Engineer: The target is a bacterial nitrogenase-associated protein.
Target sequence: MEVIIYVKPECKNNKKQVEMLQSKNHSVTEKNIFEEEWTKEKLRPFFQNQPLEKWHNPYAPRVKSGEISPKNWDEDQVLAEMIQDNYLIRRPLLQAGDRQDCGFDSDLALELMASADVDEVLVCHQAGKVCD
Starting minibinder: SMTLEEIIKYFGGDMPWDDLMEELDEKLSDEDFDRAFKIFIEAIVGNDPGAKERKLALLKEIAARQ

Structure prediction before any mutation:
């Protein structure tokens, strides 16, 4: 199925995530999370199935430094800050049909990966030939 | 930027997936990164309660080699 993934350009992790989704026969469109014209309305659906503390990226430079402390922000403030500083957006953002989620450990990501056997892929690589 | 030992110490096994893999991207060879990615996927797909310890053990093993 068609999957839109919002990522940081040239990140090995995101490249591996795209390759895994493609190996499950999904059509993957990569978008640069820093080039999107974000609004609160556009962002909110990606997070609505997640607890608020998981909406922001805790590794974002301003959070790591202690310049900002998102733990006390309400939803509206979290989204407003993400628009001003896209490093705060937890990555990747995923969209497949009407479904949207964030993180490669999300329910949406797990469902998309469940279309093929992860163990079969690993066995082929390590054992040399068991993929059939 | 943080060293692999600092990443292990600061986050343990609780660092969010994307943030951890983003830092590892800078620190690891392509081979070691692929091993880390595989273990993280197995932990997520398998819903394995021991996944945090295996992530930490791998990172410690890699750090000891560098």

Analyst: Every structure and binding outcome here is a computed prediction, not a measurement.

Engineer: Step 1 makes D25R, D30Q and V45F. Binder Asp25 and Asp30 form salt bridges with target Lys12, while Val45 grazes target Leu110, Met113 and Val118. What happens to binding?

Analyst: Predicted binding weakens, so the starting design remains the parent sequence. No reliable pose emerges. Removing acidic partners of target Lys12 and putting arginine nearby may be responsible, though the bulky phenylalanine could contribute.

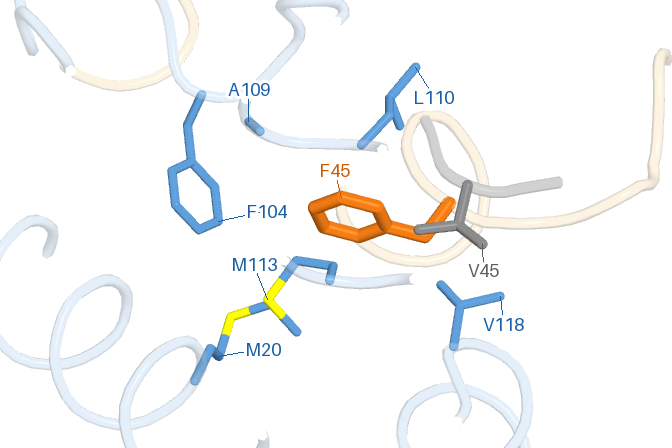
V45F near target Leu110, Met113 and Val118, with the old side chain gray, the new one orange and target residues blue. Only one of the repeated predictions is pictured each time, with dashes for its possible hydrogen bonds; the description keeps to bonds found in a majority of the models.

Engineer: Step 2 makes D18Y and D34Q. Binder Asp18 hydrogen-bonds to target Asn13 and rests against Arg91; binder Asp34 pairs with target Lys16. A gain or a loss?

Analyst: Seemingly a loss in predicted binding, and neither is kept. The binder's placement is uncertain, but tyrosine may be too large here, and glutamine cannot form the salt bridge.

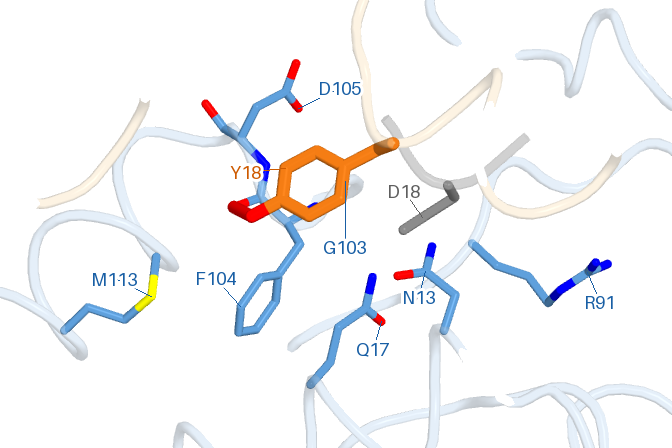
D18Y with target Asn13, Arg91 and Phe104.

Engineer: Step 3 makes P16D, D25E and I41D. Binder Pro16 touches target Pro58, Asp25 pairs with target Lys12, and Ile41 lies against target Met20, Phe104 and Met113. Would you expect a destabilised complex?

Analyst: Yes, it is predicted to be less stable, so the parent sequence stays. There is no dependable pose. A charge in the hydrophobic patch around binder position 41 is a plausible cause, though not an isolated one.

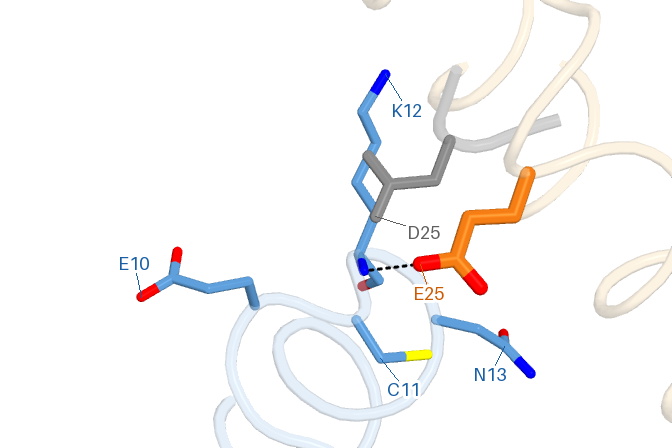
D25E beside target Cys11, Lys12 and Asn13.

Engineer: Step 4 makes M21K and E42K. Binder Met21 contacts target Asn13, and binder Glu42 contacts target Leu122. Does this compromise binding?

Analyst: Yes, the prediction is weaker, and both are dropped. No clear binding arrangement appears. Added positive charge may suit this lysine- and arginine-rich target surface poorly.

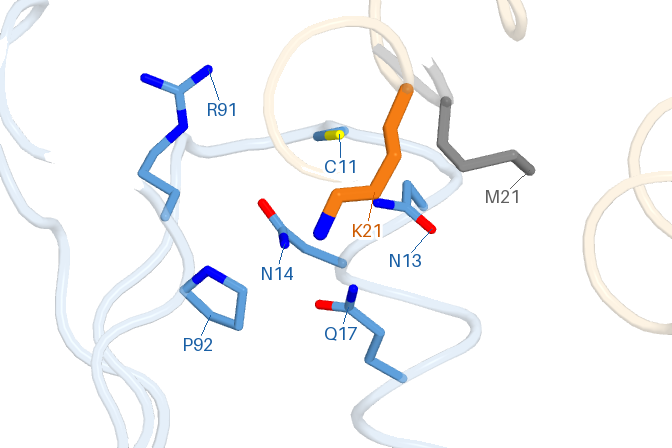
M21K laid onto the earlier design's pose, near target Asn13, Gln17 and Arg91.

Engineer: Step 5 makes D19N, E22Y and D25G in helix 2. Binder Asp19 contacts target Asn57 and Tyr59, Glu22 pairs with target Lys8 and Arg91, and Asp25 with target Lys12. How does it fare?

Analyst: About equally in the prediction, so the parent sequence stands. The pose shifts: Asn19 meets target Pro58 and Tyr59, Tyr22 meets target Cys11 and Arg91, and the Gly25 backbone hydrogen-bonds to target Lys12. Binder Asp18 gains a salt bridge to target Arg90, perhaps offsetting those lost.

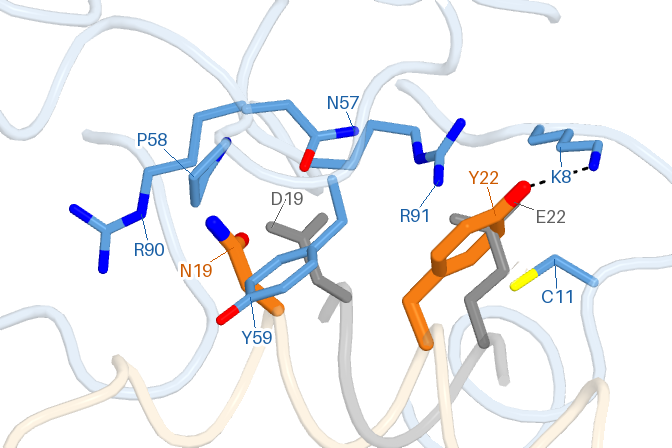
E22Y and D19N with target Cys11, Pro58, Tyr59 and Arg91.

Engineer: Step 6 makes E23L, F33M and G46P. Binder Glu23 rests on target Tyr59, Phe33 on target Lys12, Asn13 and Lys16, and Gly46 has no consistent contact. What is the consequence?

Analyst: Predicted binding is essentially unchanged, and none is kept. Leu23 still touches target Tyr59, suggesting that this contact needs no charge. Met33 retains only target Lys12, while binder Asp18 trades its hydrogen bond to target Asn13 for the backbone of target Phe104.

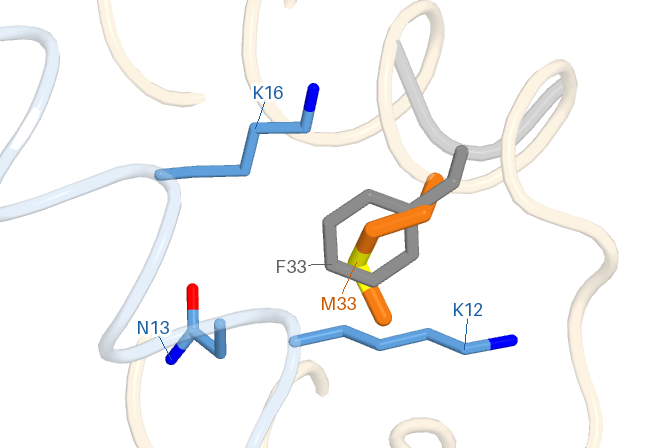
F33M beside target Lys12, Asn13 and Lys16.

Engineer: Step 7 makes Y10D and E22D. Binder Tyr10, in helix 1, has no regular target partner; Glu22 pairs with target Lys8 and Arg91. Gain or loss?

Analyst: A predicted gain, and this becomes the parent sequence. Asp22 keeps the bridge to target Arg91, gives up target Lys8 and hydrogen-bonds to target Asn13. Binder Asp18 reaches the backbone of target Phe104, although it also nears the like-charged target Asp105. The shorter acid may seat helix 2 better, but Y10D could also help by making the binder more negative.

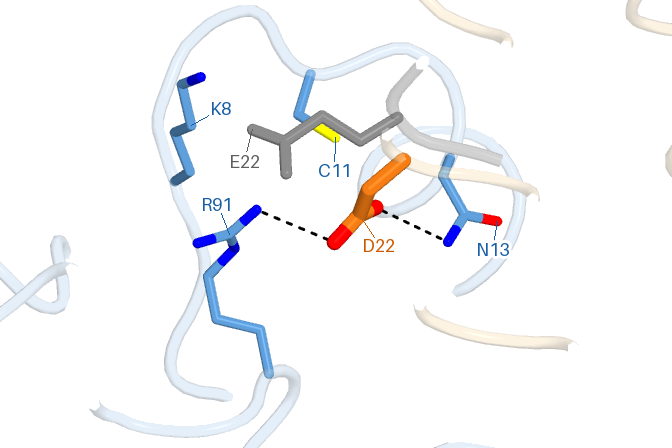
E22D with target Lys8, Asn13 and Arg91.

Engineer: Step 8 makes D18P, L20M and M21R. Binder Asp18 now hydrogen-bonds to target Asn13, Gln17 and the backbone of Phe104 and Asp105. Binder Leu20 brushes target Tyr59, and Met21 touches target Asn13. Is the complex destabilised?

Analyst: Yes, that is the prediction, and all are discarded. Without a trustworthy pose, I can only infer that proline removes hydrogen bonds, and that arginine, like lysine earlier, brings unwelcome charge to position 21.

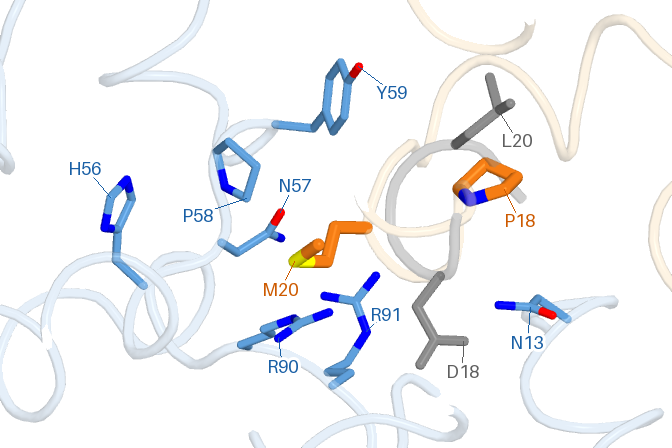
D18P and L20M laid onto the earlier design's pose, near target Asn13, Tyr59 and Arg90.

Engineer: Step 9 makes S1T and D19R. Binder Ser1 skims target Lys64; binder Asp19 lies against target Pro58 and Tyr59 and pairs with Arg90. Is binding compromised?

Analyst: Yes, modelled binding suffers, so the parent sequence stays. Thr1 still skims target Lys64, but Arg19 keeps only target Tyr59, and binder Asp18 loses its packing against target Phe104. Reversing the charge beside target Arg90 is the likely cost.

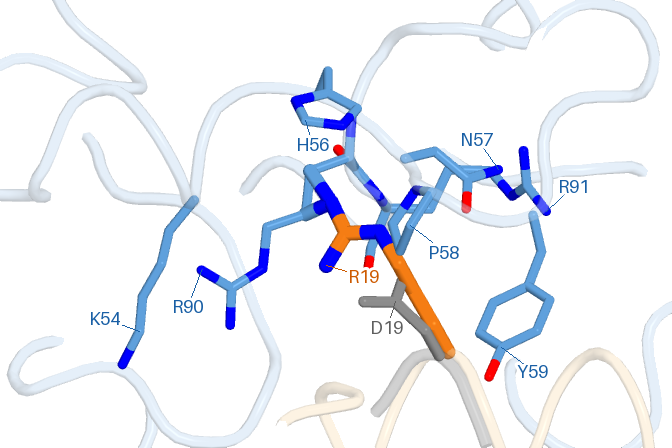
D19R with target Pro58, Tyr59 and Arg90.

Engineer: Step 10 makes G13Q, D18N and L56V. Binder Gly13 and Leu56 lack stable target contacts, while Asp18 makes its hydrogen bonds close to target Asp105. How does this compare with the parent sequence?

Analyst: It is predicted to fare better, and all three carry forward. Asn18 hydrogen-bonds to the backbone of target Arg91 and Phe104 and fits against target Arg90, Gly103 and Asp105. A neutral amide of similar size probably preserves hydrogen bonding while relieving repulsion, although D18N is not tested alone.

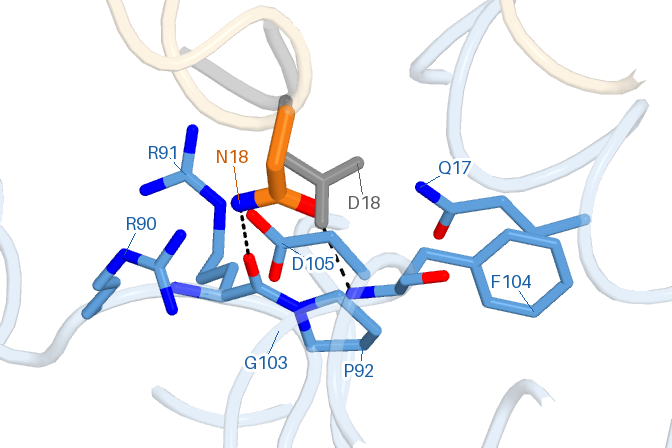
D18N among target Arg90, Arg91, Gly103, Phe104 and Asp105.

Engineer: Step 11 makes K60E and A63L in helix 4, where binder Lys60 and Ala63 have no lasting target contact. What does that do to binding?

Analyst: Nothing appreciable is predicted, and neither is kept. The new side chains also fail to engage the target, which probably explains the tie.

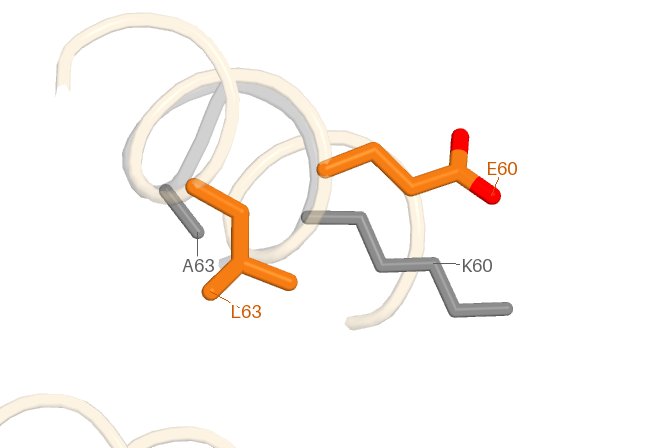
K60E and A63L, with no target residue close enough to draw.

Engineer: Step 12 makes N18L, D22M and I41F. Binder Asn18 bonds to the backbone of target Arg91 and Phe104, Asp22 engages target Asn13 and Arg91, and Ile41 touches target Met20, Phe104 and Met113. A gain or a loss?

Analyst: A large predicted loss, so the parent sequence is retained. No convincing pose remains. Leucine and methionine cannot reproduce those polar interactions, and phenylalanine may crowd the hydrophobic patch, but their effects cannot be separated.

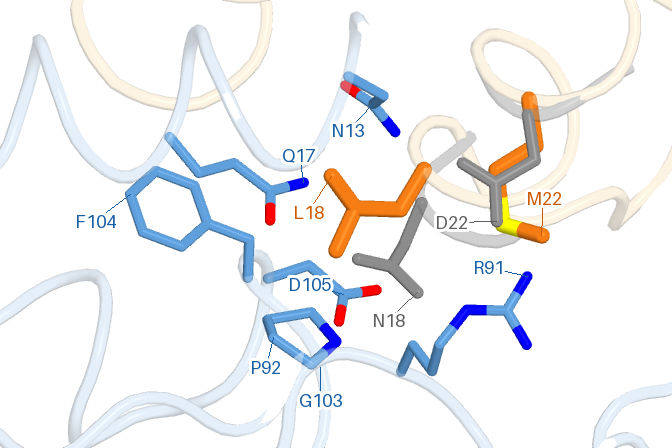
N18L and D22M with target Asn13, Arg91 and Phe104.

Engineer: Step 13 makes T3S, P16D and K55M. Binder Pro16, in the loop before helix 2, now only grazes target Arg90; binder Thr3 and Lys55 have no persistent target contacts. Would you expect destabilisation?

Analyst: No, the complex is predicted to be far more stable, and this becomes the parent sequence. Asp16 forms salt bridges with target Lys54 and Arg90, which plausibly outweigh its closeness to target Asp105. Binder Asp25 gains a hydrogen bond to the backbone of target Asn13, while Ile41 loses target Phe104 and Met113. P16D also appears in step 3, where its companions or the different parent sequence may mask a benefit.

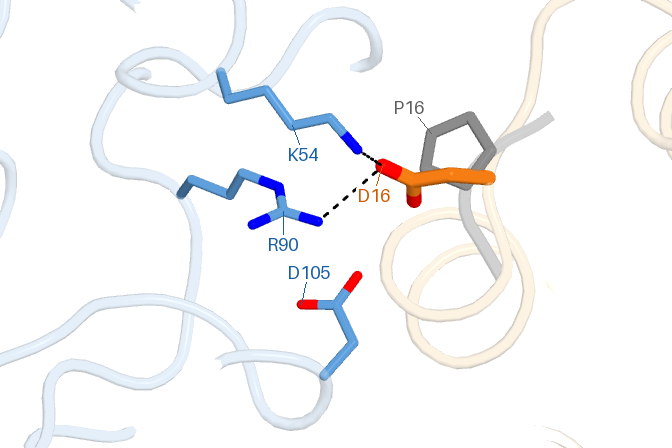
P16D with target Lys54, Arg90 and Asp105.

Engineer: Step 14 makes D19N, E23D and F33H. Binder Asp19 pairs with target Arg90, Glu23 rests on target Tyr59, and Phe33 on target Lys12, Asn13 and Lys16. Does this compromise binding?

Analyst: Yes, severely in the prediction, and none is kept. Local packing persists, and His33 even hydrogen-bonds to target Lys16. However, Asn19 offers target Arg90 only a hydrogen bond, and binder Asp16 loses target Lys54. Weaker charge pairing may be responsible. D19N is tolerated in step 5, but there the parent sequence has no bridge at position 19 to lose.

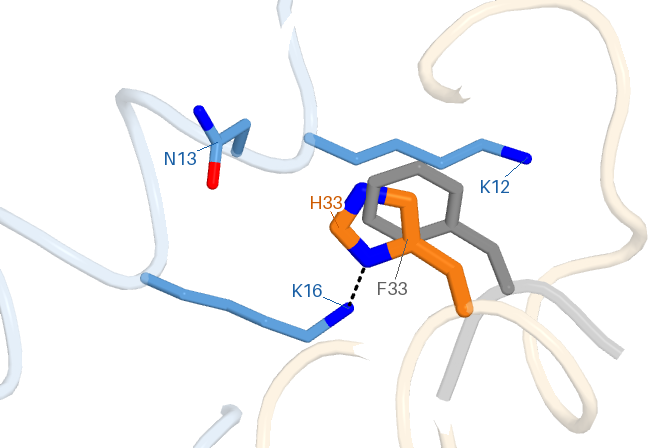
F33H beside target Lys12, Asn13 and Lys16.

Engineer: Step 15 makes E23L, K27H and D30E. Binder Glu23 touches target Tyr59, Lys27 has no regular partner, and Asp30 pairs with target Lys12. How does it fare?

Analyst: About equally, as modelled, so the parent sequence stays. Leu23 keeps target Tyr59, Glu30 only brushes target Lys12 and Lys15, and binder Glu26 loses target Lys8. Binder Asp25 takes over the bridge to target Lys12, possibly compensating.

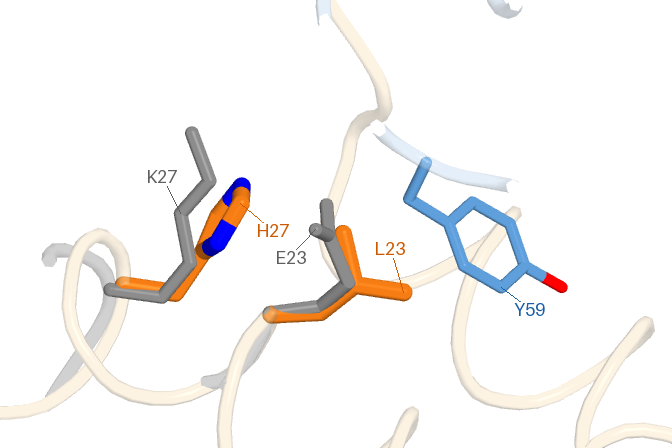
E23L and K27H with target Tyr59.

Engineer: Step 16 makes F33M, I41V and I44V in helix 3. Binder Phe33 covers target Lys12, Asn13 and Lys16, Ile41 touches target Met20, and Ile44 touches target Asp105 and Leu110. What is the effect?

Analyst: Computed binding is much the same, and none carries forward. Met33 keeps target Lys12 and Asn13, Val41 keeps target Met20, and Val44 keeps target Leu110. Binder Asp30 loses its salt bridge, while binder Phe37 gains target Phe104. Smaller hydrophobic side chains appear sufficient here.

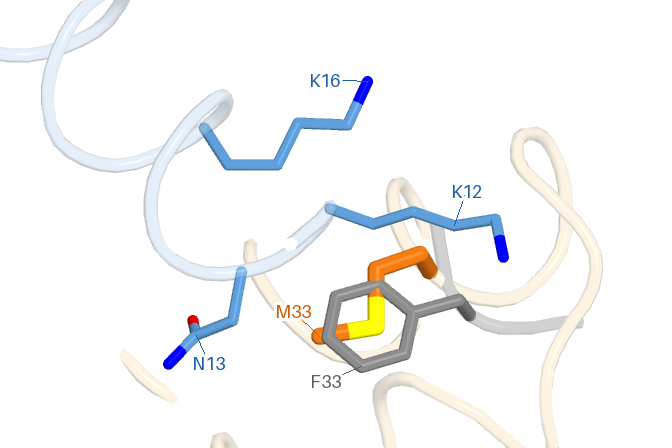
F33M with target Lys12, Asn13 and Lys16.

Engineer: Step 17 makes G12K, E23L and R35K. Binder Gly12 and Arg35 make no sustained target contact, and Glu23 lies against target Tyr59. Gain or loss?

Analyst: Seemingly neither; the prediction is a wash, and the parent sequence stands. Leu23 again holds target Tyr59, while binder Lys12 and Lys35 remain unengaged, so the interface probably changes little.

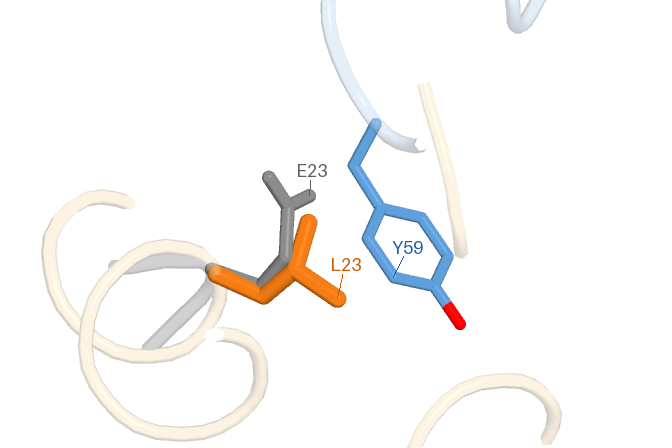
E23L beside target Tyr59.

Engineer: Which design is best overall?

Analyst: The one from step 13, with a confidently modelled interface and far better predicted binding than the start. It carries T3S, Y10D, G13Q, P16D, D18N, E22D, K55M and L56V.
Final sequence: SMSLEEIIKDFGQDMDWNDLMDELDEKLSDEDFDRAFKIFIEAIVGNDPGAKERMVALLKEIAARQ

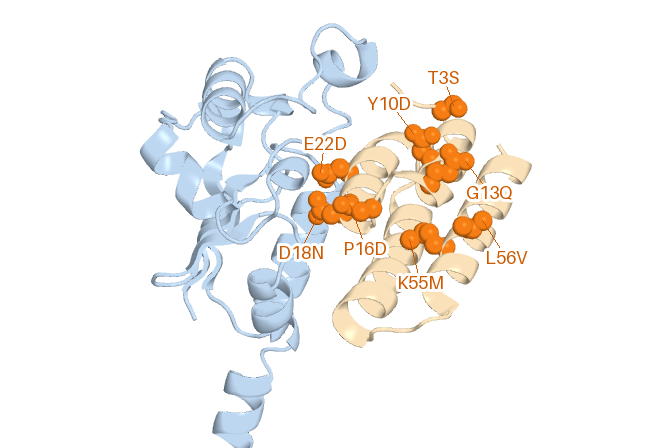
The whole final complex, with the target pale blue, the binder pale orange and side chains that differ from the start as orange spheres.

Engineer: What does this target want from a binder?

Analyst: The substitutions come in groups, so individual roles are inferred. The predictions favor aspartates in and just before helix 2: binder Asp16 for target Lys54 and Arg90, Asp19 for target Arg90, and Asp22 for target Arg91 and Asn13. Between them, they favor a small neutral amide, Asn18, bonding to the target backbone near Asp105. Binder Glu26, Asp30 and Asp34 pair with target Lys8, Lys12 and Lys16 respectively, though the first two bridges seem dispensable.

Along helix 3, the predictions favor hydrophobic side chains: binder Phe33 and Phe37 against the target helix bearing Lys16, and binder Phe40, Ile41, Ile44 and Val45 against target Phe104, Met20, Leu110 and Met113 respectively. Methionine at 33, valine at 41 and 44, and leucine at 23 in helix 2 are tolerated. They disfavor variants with positive charge at 19, 21 or 25, tyrosine, proline or leucine at 18, or aspartate or phenylalanine at 41, and those that give up an established salt bridge between binder Asp19 and target Arg90.